The target was brain fatty acid-binding protein from Autobranchia: MSLVGKWEFVSADNLDQYMESTGVPEALREVARNSKPSMDIVQSGDSWSIKTTVGETVKDTTFKIGEEFESKSLTGQNLKCIVTMEGDKMTEVQTAGDVKVVITREVAGNELVSKMAFGSVVAVVKFAKA

The starting design was a 77-residue minibinder: SRERMEELVKIFKEYVDRMAEYFESEGKPELFENTYRIAMERADEIIEKGLGEGALAYLIMEFVGDLPILIAIAKNN

Here is the predicted structure of the unmutated complex.
Amino acid sequence: MSLVGKWEFVSADNLDQYMESTGVPEALREVARNSKPSMDIVQSGDSWSIKTTVGETVKDTTFKIGEEFESKSLTGQNLKCIVTMEGDKMTEVQTAGDVKVVITREVAGNELVSKMAFGSVVAVVKFAKA
Amino acid sequence: SRERMEELVKIFKEYVDRMAEYFESEGKPELFENTYRIAMERADEIIEKGLGEGALAYLIMEFVGDLPILIAIAKNN
């Protein structure tokens, strides 16, 4: 099953534990837990688009496989990003100086499983095909 | 409700203030200056435009998603 298509939120593991460890207050963790993001993933050749929707807010990230691009986050950090594919597994590496964050996205059964490492904590977010 | 959203945004701003205090305590307040300003502007925009919890959820997730990178930079410098 391809990553391309529309995906509806199922679950998030370890994300609340991460937020608590960084001091996020319970009221804000509840807002995040109750959000049900969806994704619309589109591919045309090597060009990809991931649109994430939460309520009426939509953010679109567009990139080409193997080509470095810059991501401007809320924090104002200039992140150098590169996305690669191995089969149907997508790996995104974000770099700021000597620090790297790795995000993976792959289909397991009928679910898209997205994993992001926050130090020793791995947040796992799962989506079902819409 | 509008009242609930105002309360949540206030709580978010207080959390952002505490993170600014963290970076100041690490001797690196400049690493957080743009983040602070943008986070506060986005929080105000939620109220000004009458946006809901989805917009706040997105802001929370963007903010906490960037924290590991900033914290690692602060400790390495």

The site spanned the target's helices, from Leu15 to Val31, and neighbouring strands and loops, including the loop at Leu74 and Thr75. The binder's third helix made most of the contacts, while its first helix lay against target Pro25 and Leu28 and its second met the Leu74 loop. All structures and effects on binding described here were predicted by computer, and none was measured.

The first mutant changed binder valine 64 to methionine and was predicted to be tolerated. In the third helix, Val64 had rested against target Tyr18 and hydrogen-bonded to it through the backbone. Methionine reached target Met19 and Val24 instead, apparently an even trade. Only improvements were carried forward, so the starting design remained the parent sequence.

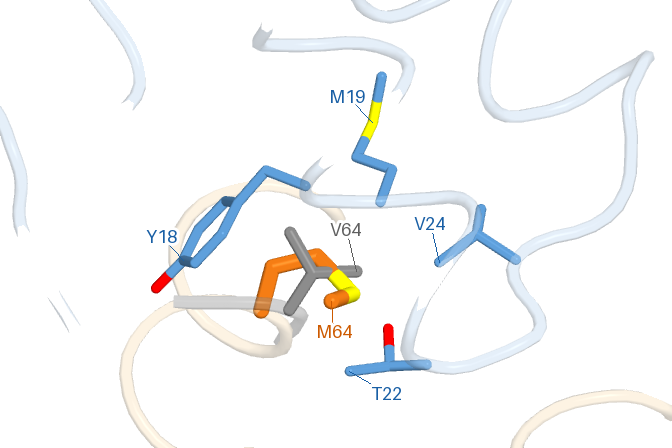
Binder valine 64 to methionine, with the old side chain in gray, the new one in orange, and target Tyr18, Met19, Thr22 and Val24 in blue. Only one of the repeated predictions is pictured each time, with dashes for its possible hydrogen bonds; the text follows the consensus of the predictions, so the two can differ.

Mutating glycine 65 to valine made no appreciable difference to predicted binding. This third-helix glycine had only grazed target Phe118, and valine added a nonpolar contact with target Met116. That was evidently too little to matter, and the mutation was not kept.

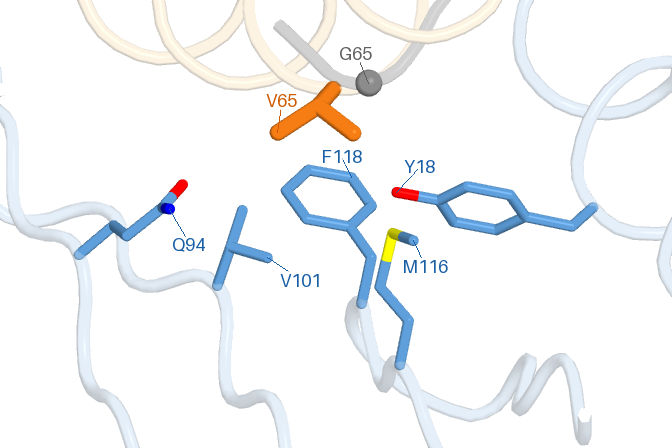
Binder glycine 65 to valine, near target Gln94, Met116 and Phe118.

Together, isoleucine 38 to asparagine and tyrosine 58 to phenylalanine were predicted to be advantageous. In the second helix, Asn38 stayed against target Leu74 and hydrogen-bonded to its backbone, which an isoleucine side chain cannot do. In the third, Phe58 kept the ring's contacts with target Val54, Thr57 and Lys59 and added Thr52. Binder Ala55 gained a backbone hydrogen bond to target Thr57, while binder Asp66 lost its bond to the backbone of target Thr75. Either mutation could have supplied the benefit, and both entered the parent sequence.

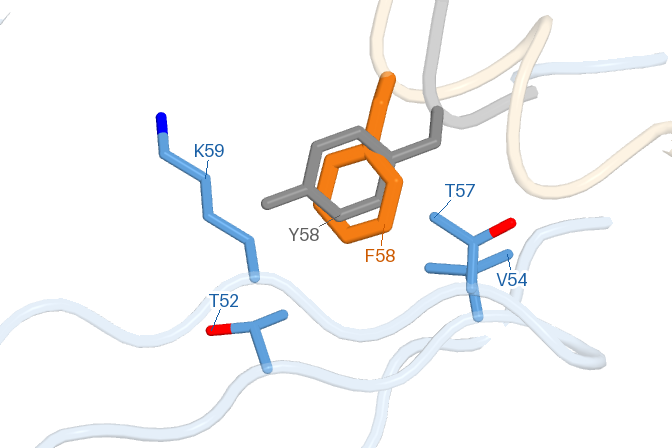
Binder tyrosine 58 to phenylalanine, beside target Thr52, Val54, Thr57 and Lys59.

The prediction for isoleucine 69 to phenylalanine was neutral. Late in the third helix, the larger ring retained target Val99 and Val101 and also reached Leu79, Gln94, Thr95 and Ala96. The contacts did not explain why this wider coverage brought no gain, and Ile69 stayed.

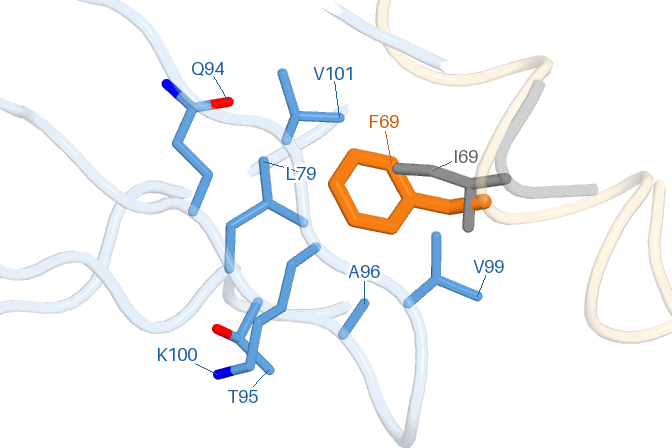
Binder isoleucine 69 to phenylalanine, among target Leu79, Gln94, Ala96, Val99 and Val101.

Glycine 54 to leucine was computed to be tolerated. Glycine had scarcely reached target Val54 and Thr57 from the start of the third helix, whereas leucine lay against Val54 and Gly55. Binder Ala57 gained contact with target Val31 and Ser35, but binder Ala55 lost its hydrogen bond to target Thr57. Gains and losses may have cancelled, and the parent sequence stood.

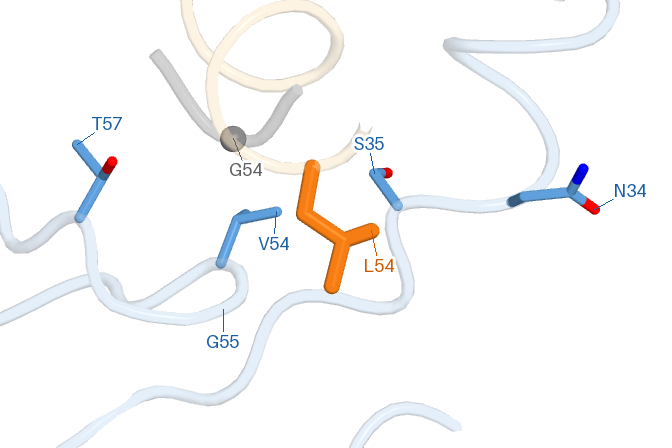
Binder glycine 54 to leucine, near target Ser35, Val54, Gly55 and Thr57.

Changing leucine 67 to serine left predicted binding about where it was. The third-helix leucine had only brushed target Tyr18 and Thr22, so a small polar replacement probably had little to lose, although binder Pro68 slipped away from Tyr18. Leucine was retained.

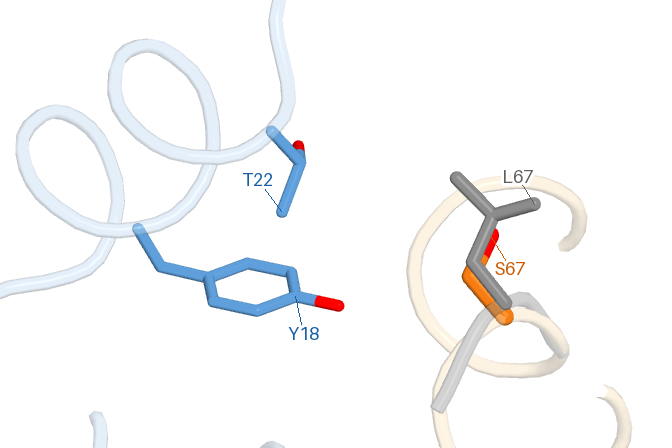
Binder leucine 67 to serine, with target Tyr18 and Thr22.

In the first helix, phenylalanine 12 to valine was predicted to be tolerated. Both side chains touched target Leu28, suggesting that a smaller hydrophobic residue could serve here. Contacts around target Ser73 to Thr75 were reshuffled without net benefit, and the mutant was set aside.

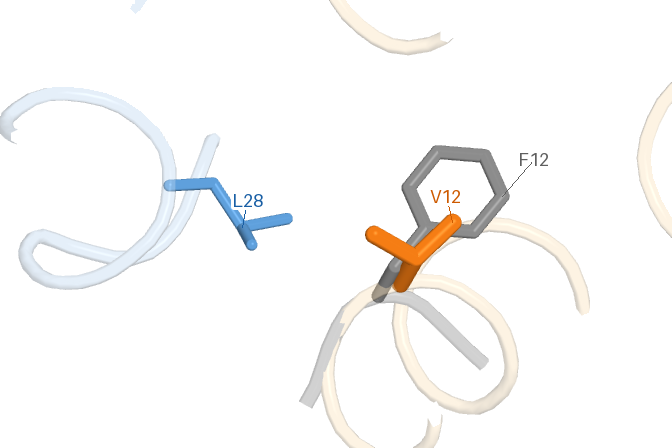
Binder phenylalanine 12 to valine, next to target Leu28.

A mutant combining glycine 54 to lysine with phenylalanine 58 to threonine was predicted to be damaging. Lys54 hardly met target Gly55, and Thr58 held only target Thr57, giving up Thr52, Val54 and Lys59. Binder Ala55 also lost its hydrogen bond. Removing the broad ring from these strands seemed the likelier cause, though the mutations were not separated. Neither was kept.

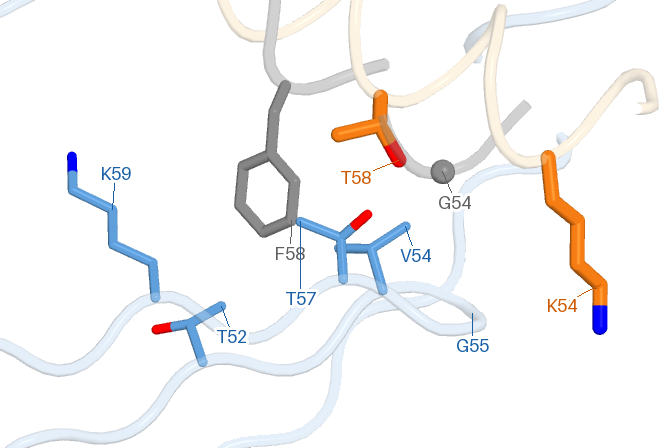
Binder phenylalanine 58 to threonine and glycine 54 to lysine, with target Thr52, Val54, Gly55, Thr57 and Lys59.

Tyrosine 15 to phenylalanine came out neutral in the prediction. Without its hydroxyl, this first-helix residue lost the hydrogen bond to the backbone of target Thr22, but the ring still covered target Gly23, Val24 and Pro25 and now touched Leu28. The ring therefore appeared to matter more than the hydroxyl. The parent sequence kept tyrosine.

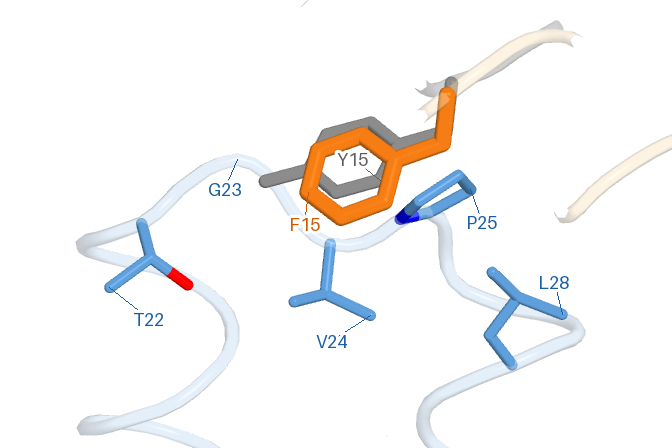
Binder tyrosine 15 to phenylalanine, alongside target Thr22 to Pro25 and Leu28.

Mutation of isoleucine 11 to glutamate was predicted to be tolerated. Glutamate kept contact with target Pro25 and lost Leu28, while binder Leu8, a turn away in the first helix, picked up target Ala27. The position may have been exposed enough to leave the charge in water. The mutation was not adopted.

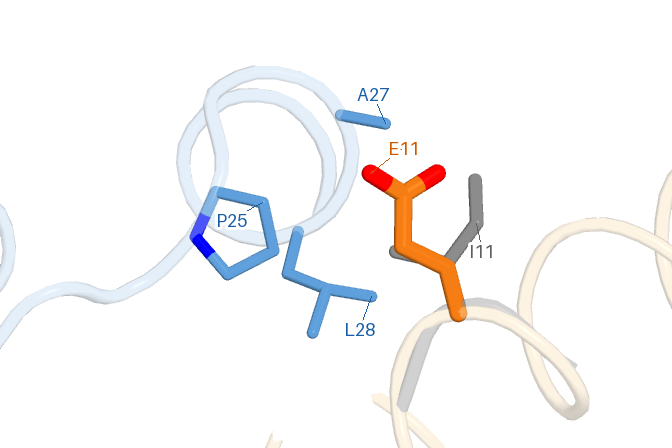
Binder isoleucine 11 to glutamate, near target Pro25, Ala27 and Leu28.

Pairing methionine 19 to glutamine with glycine 65 to lysine gave a predicted advantage. In the first helix, Gln19 remained as marginal to target Thr22 as methionine had been. Lys65 extended along target Met116 and Phe118 and hydrogen-bonded to Gln94, where glycine had offered almost nothing. Since valine had reached Met116 without benefit, a long chain with a polar tip was a plausible explanation, although a contribution from Gln19 could not be excluded. Both mutations joined the parent sequence.

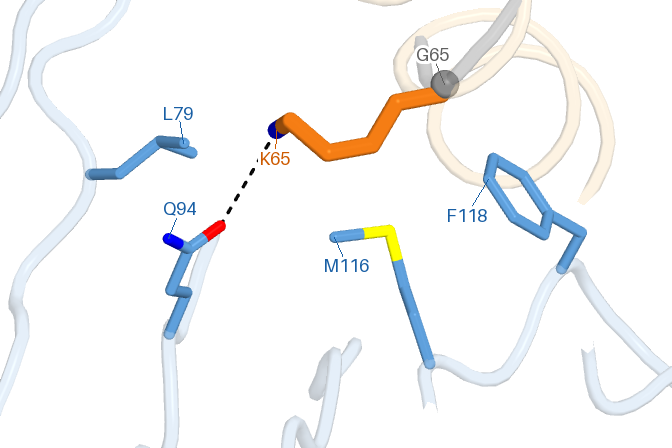
Binder glycine 65 to lysine, among target Leu79, Gln94, Met116 and Phe118.

Leucine 56 to isoleucine with phenylalanine 58 to lysine was computed to be damaging. Both third-helix positions drew back from the target, Ile56 from Val31 and Lys58 from the strand surface, where only faint contact with Thr57 and Lys59 survived. A flexible lysine probably replaced the ring poorly and may have been repelled by target Lys59, but the isoleucine could have shared the blame. The mutant was discarded.

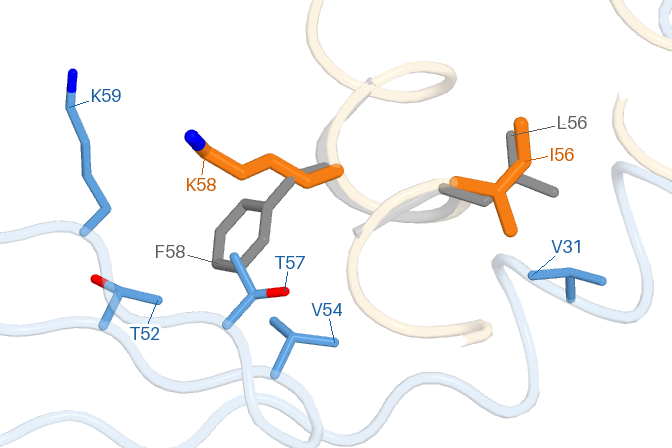
Binder phenylalanine 58 to lysine and leucine 56 to isoleucine, with target Val31, Thr52, Val54, Thr57 and Lys59.

For tyrosine 15 to isoleucine together with glycine 54 to isoleucine, the predicted effect was severely damaging. Ile15 touched only target Pro25, losing Gly23, Val24 and the hydrogen bonding to Thr22. Ile54 met target Val54 and Gly55, as the tolerated leucine had, and again binder Ala55 lost its hydrogen bond. That comparison pointed toward the missing ring at position 15, without clearing the beta-branched residue at 54. The parent sequence was unchanged.

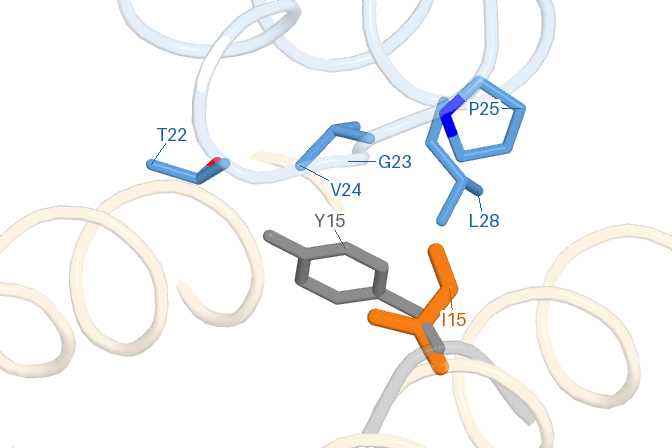
Binder tyrosine 15 to isoleucine, alongside target Thr22 to Pro25 and Leu28.

Isoleucine 60 to lysine was predicted to be highly damaging on its own. From the middle of the third helix, Ile60 had nestled against target Leu28 and Val31. Lysine met target Met19 instead, and binder Leu8, Leu56 and Ile69 also lost hydrophobic contacts. Placing a charge against this nonpolar face of the target's helices was probably costly, and isoleucine stayed.

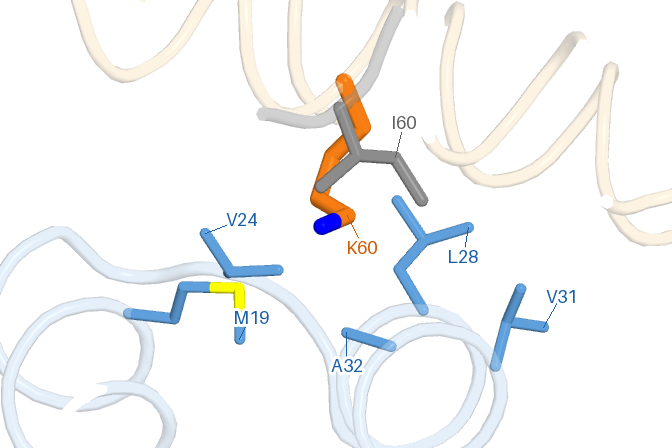
Binder isoleucine 60 to lysine, among target Met19, Val24, Leu28, Val31 and Ala32.

Combining asparagine 38 to isoleucine with lysine 65 to proline did heavy damage to predicted binding. Ile38 still touched target Leu74 but no longer bonded to its backbone. Pro65 kept target Met116 and lost both Phe118 and the hydrogen bond to Gln94. Proline, which lacks a backbone amide hydrogen, may also have distorted the third helix. The cost could not be divided between the mutations, and both were dropped.

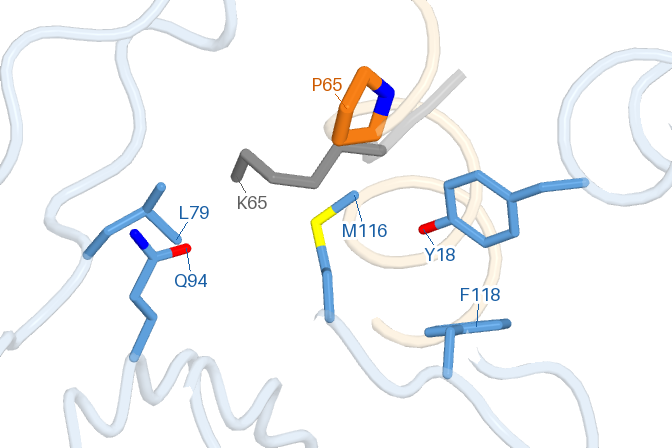
Binder lysine 65 to proline, near target Gln94, Met116 and Phe118.

Proline 68 to lysine was predicted to be advantageous. Lysine preserved proline's contacts with target Tyr18 and Phe118, added Thr22, and hydrogen-bonded to Ser21 and the backbone of Tyr18. Its long chain seemed suited to lying along the aromatic rings while the amine reached polar groups, and removing proline may have steadied the third helix. In the second helix, binder Asn34 gained a hydrogen bond to the backbone of target Gly76 as binder Asn38 lost its bond to target Leu74. The mutation was carried forward.

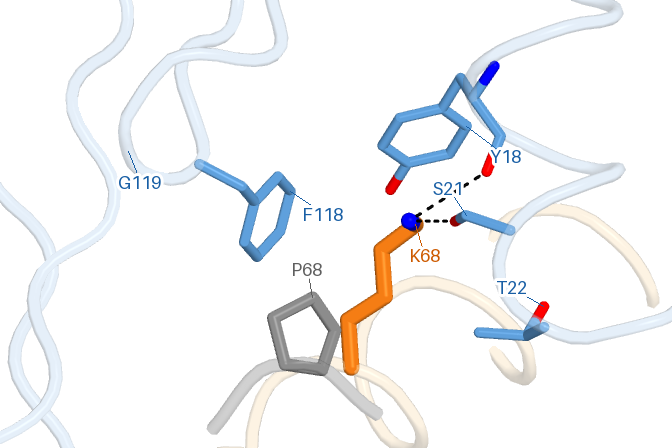
Binder proline 68 to lysine, with target Tyr18, Ser21, Thr22 and Phe118.

That mutant was the best design overall, with predicted binding far better than at the start. It carried Gln19, Asn38, Phe58, Lys65 and Lys68: SRERMEELVKIFKEYVDRQAEYFESEGKPELFENTYRNAMERADEIIEKGLGEGALAFLIMEFVKDLKILIAIAKNN

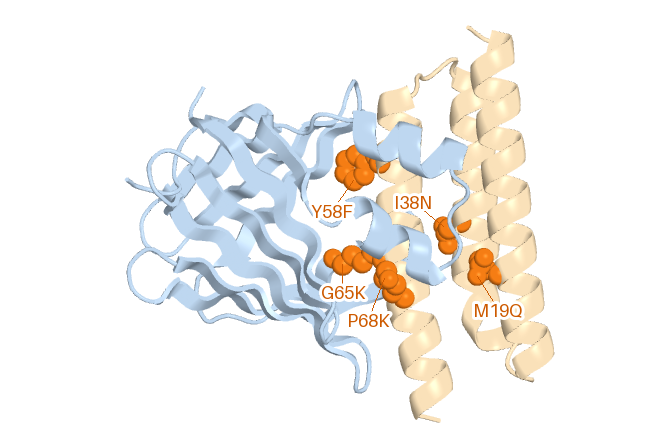
The final complex, with the target in pale blue, the binder in pale orange, and side chains that differ from the start as orange spheres.

Overall, the predictions favored a binder anchored by hydrophobic side chains. Binder position 60 suited a nonpolar residue such as isoleucine against target Leu28 and Val31. Aromatic rings appeared preferable at binder position 15, over target Gly23 to Pro25, and at 58, over target Val54, Thr57 and Lys59, although each ring was removed only alongside another mutation. Around these anchors, the predictions favored lysine at binder position 68, reaching target Tyr18 and Ser21. On evidence from paired mutations, they also favored lysine at 65, reaching target Gln94, and asparagine at 38, beside the target's Leu74 loop.

Binder positions 11, 12, 54, 64, 67 and 69 each accepted a single substitution without predicted gain, and extra hydrophobic contact alone did not help at 54, 65 or 69. The predictions argued most directly against lysine at position 60 and, less separably, against losing the rings at 15 and 58 or placing proline at 65.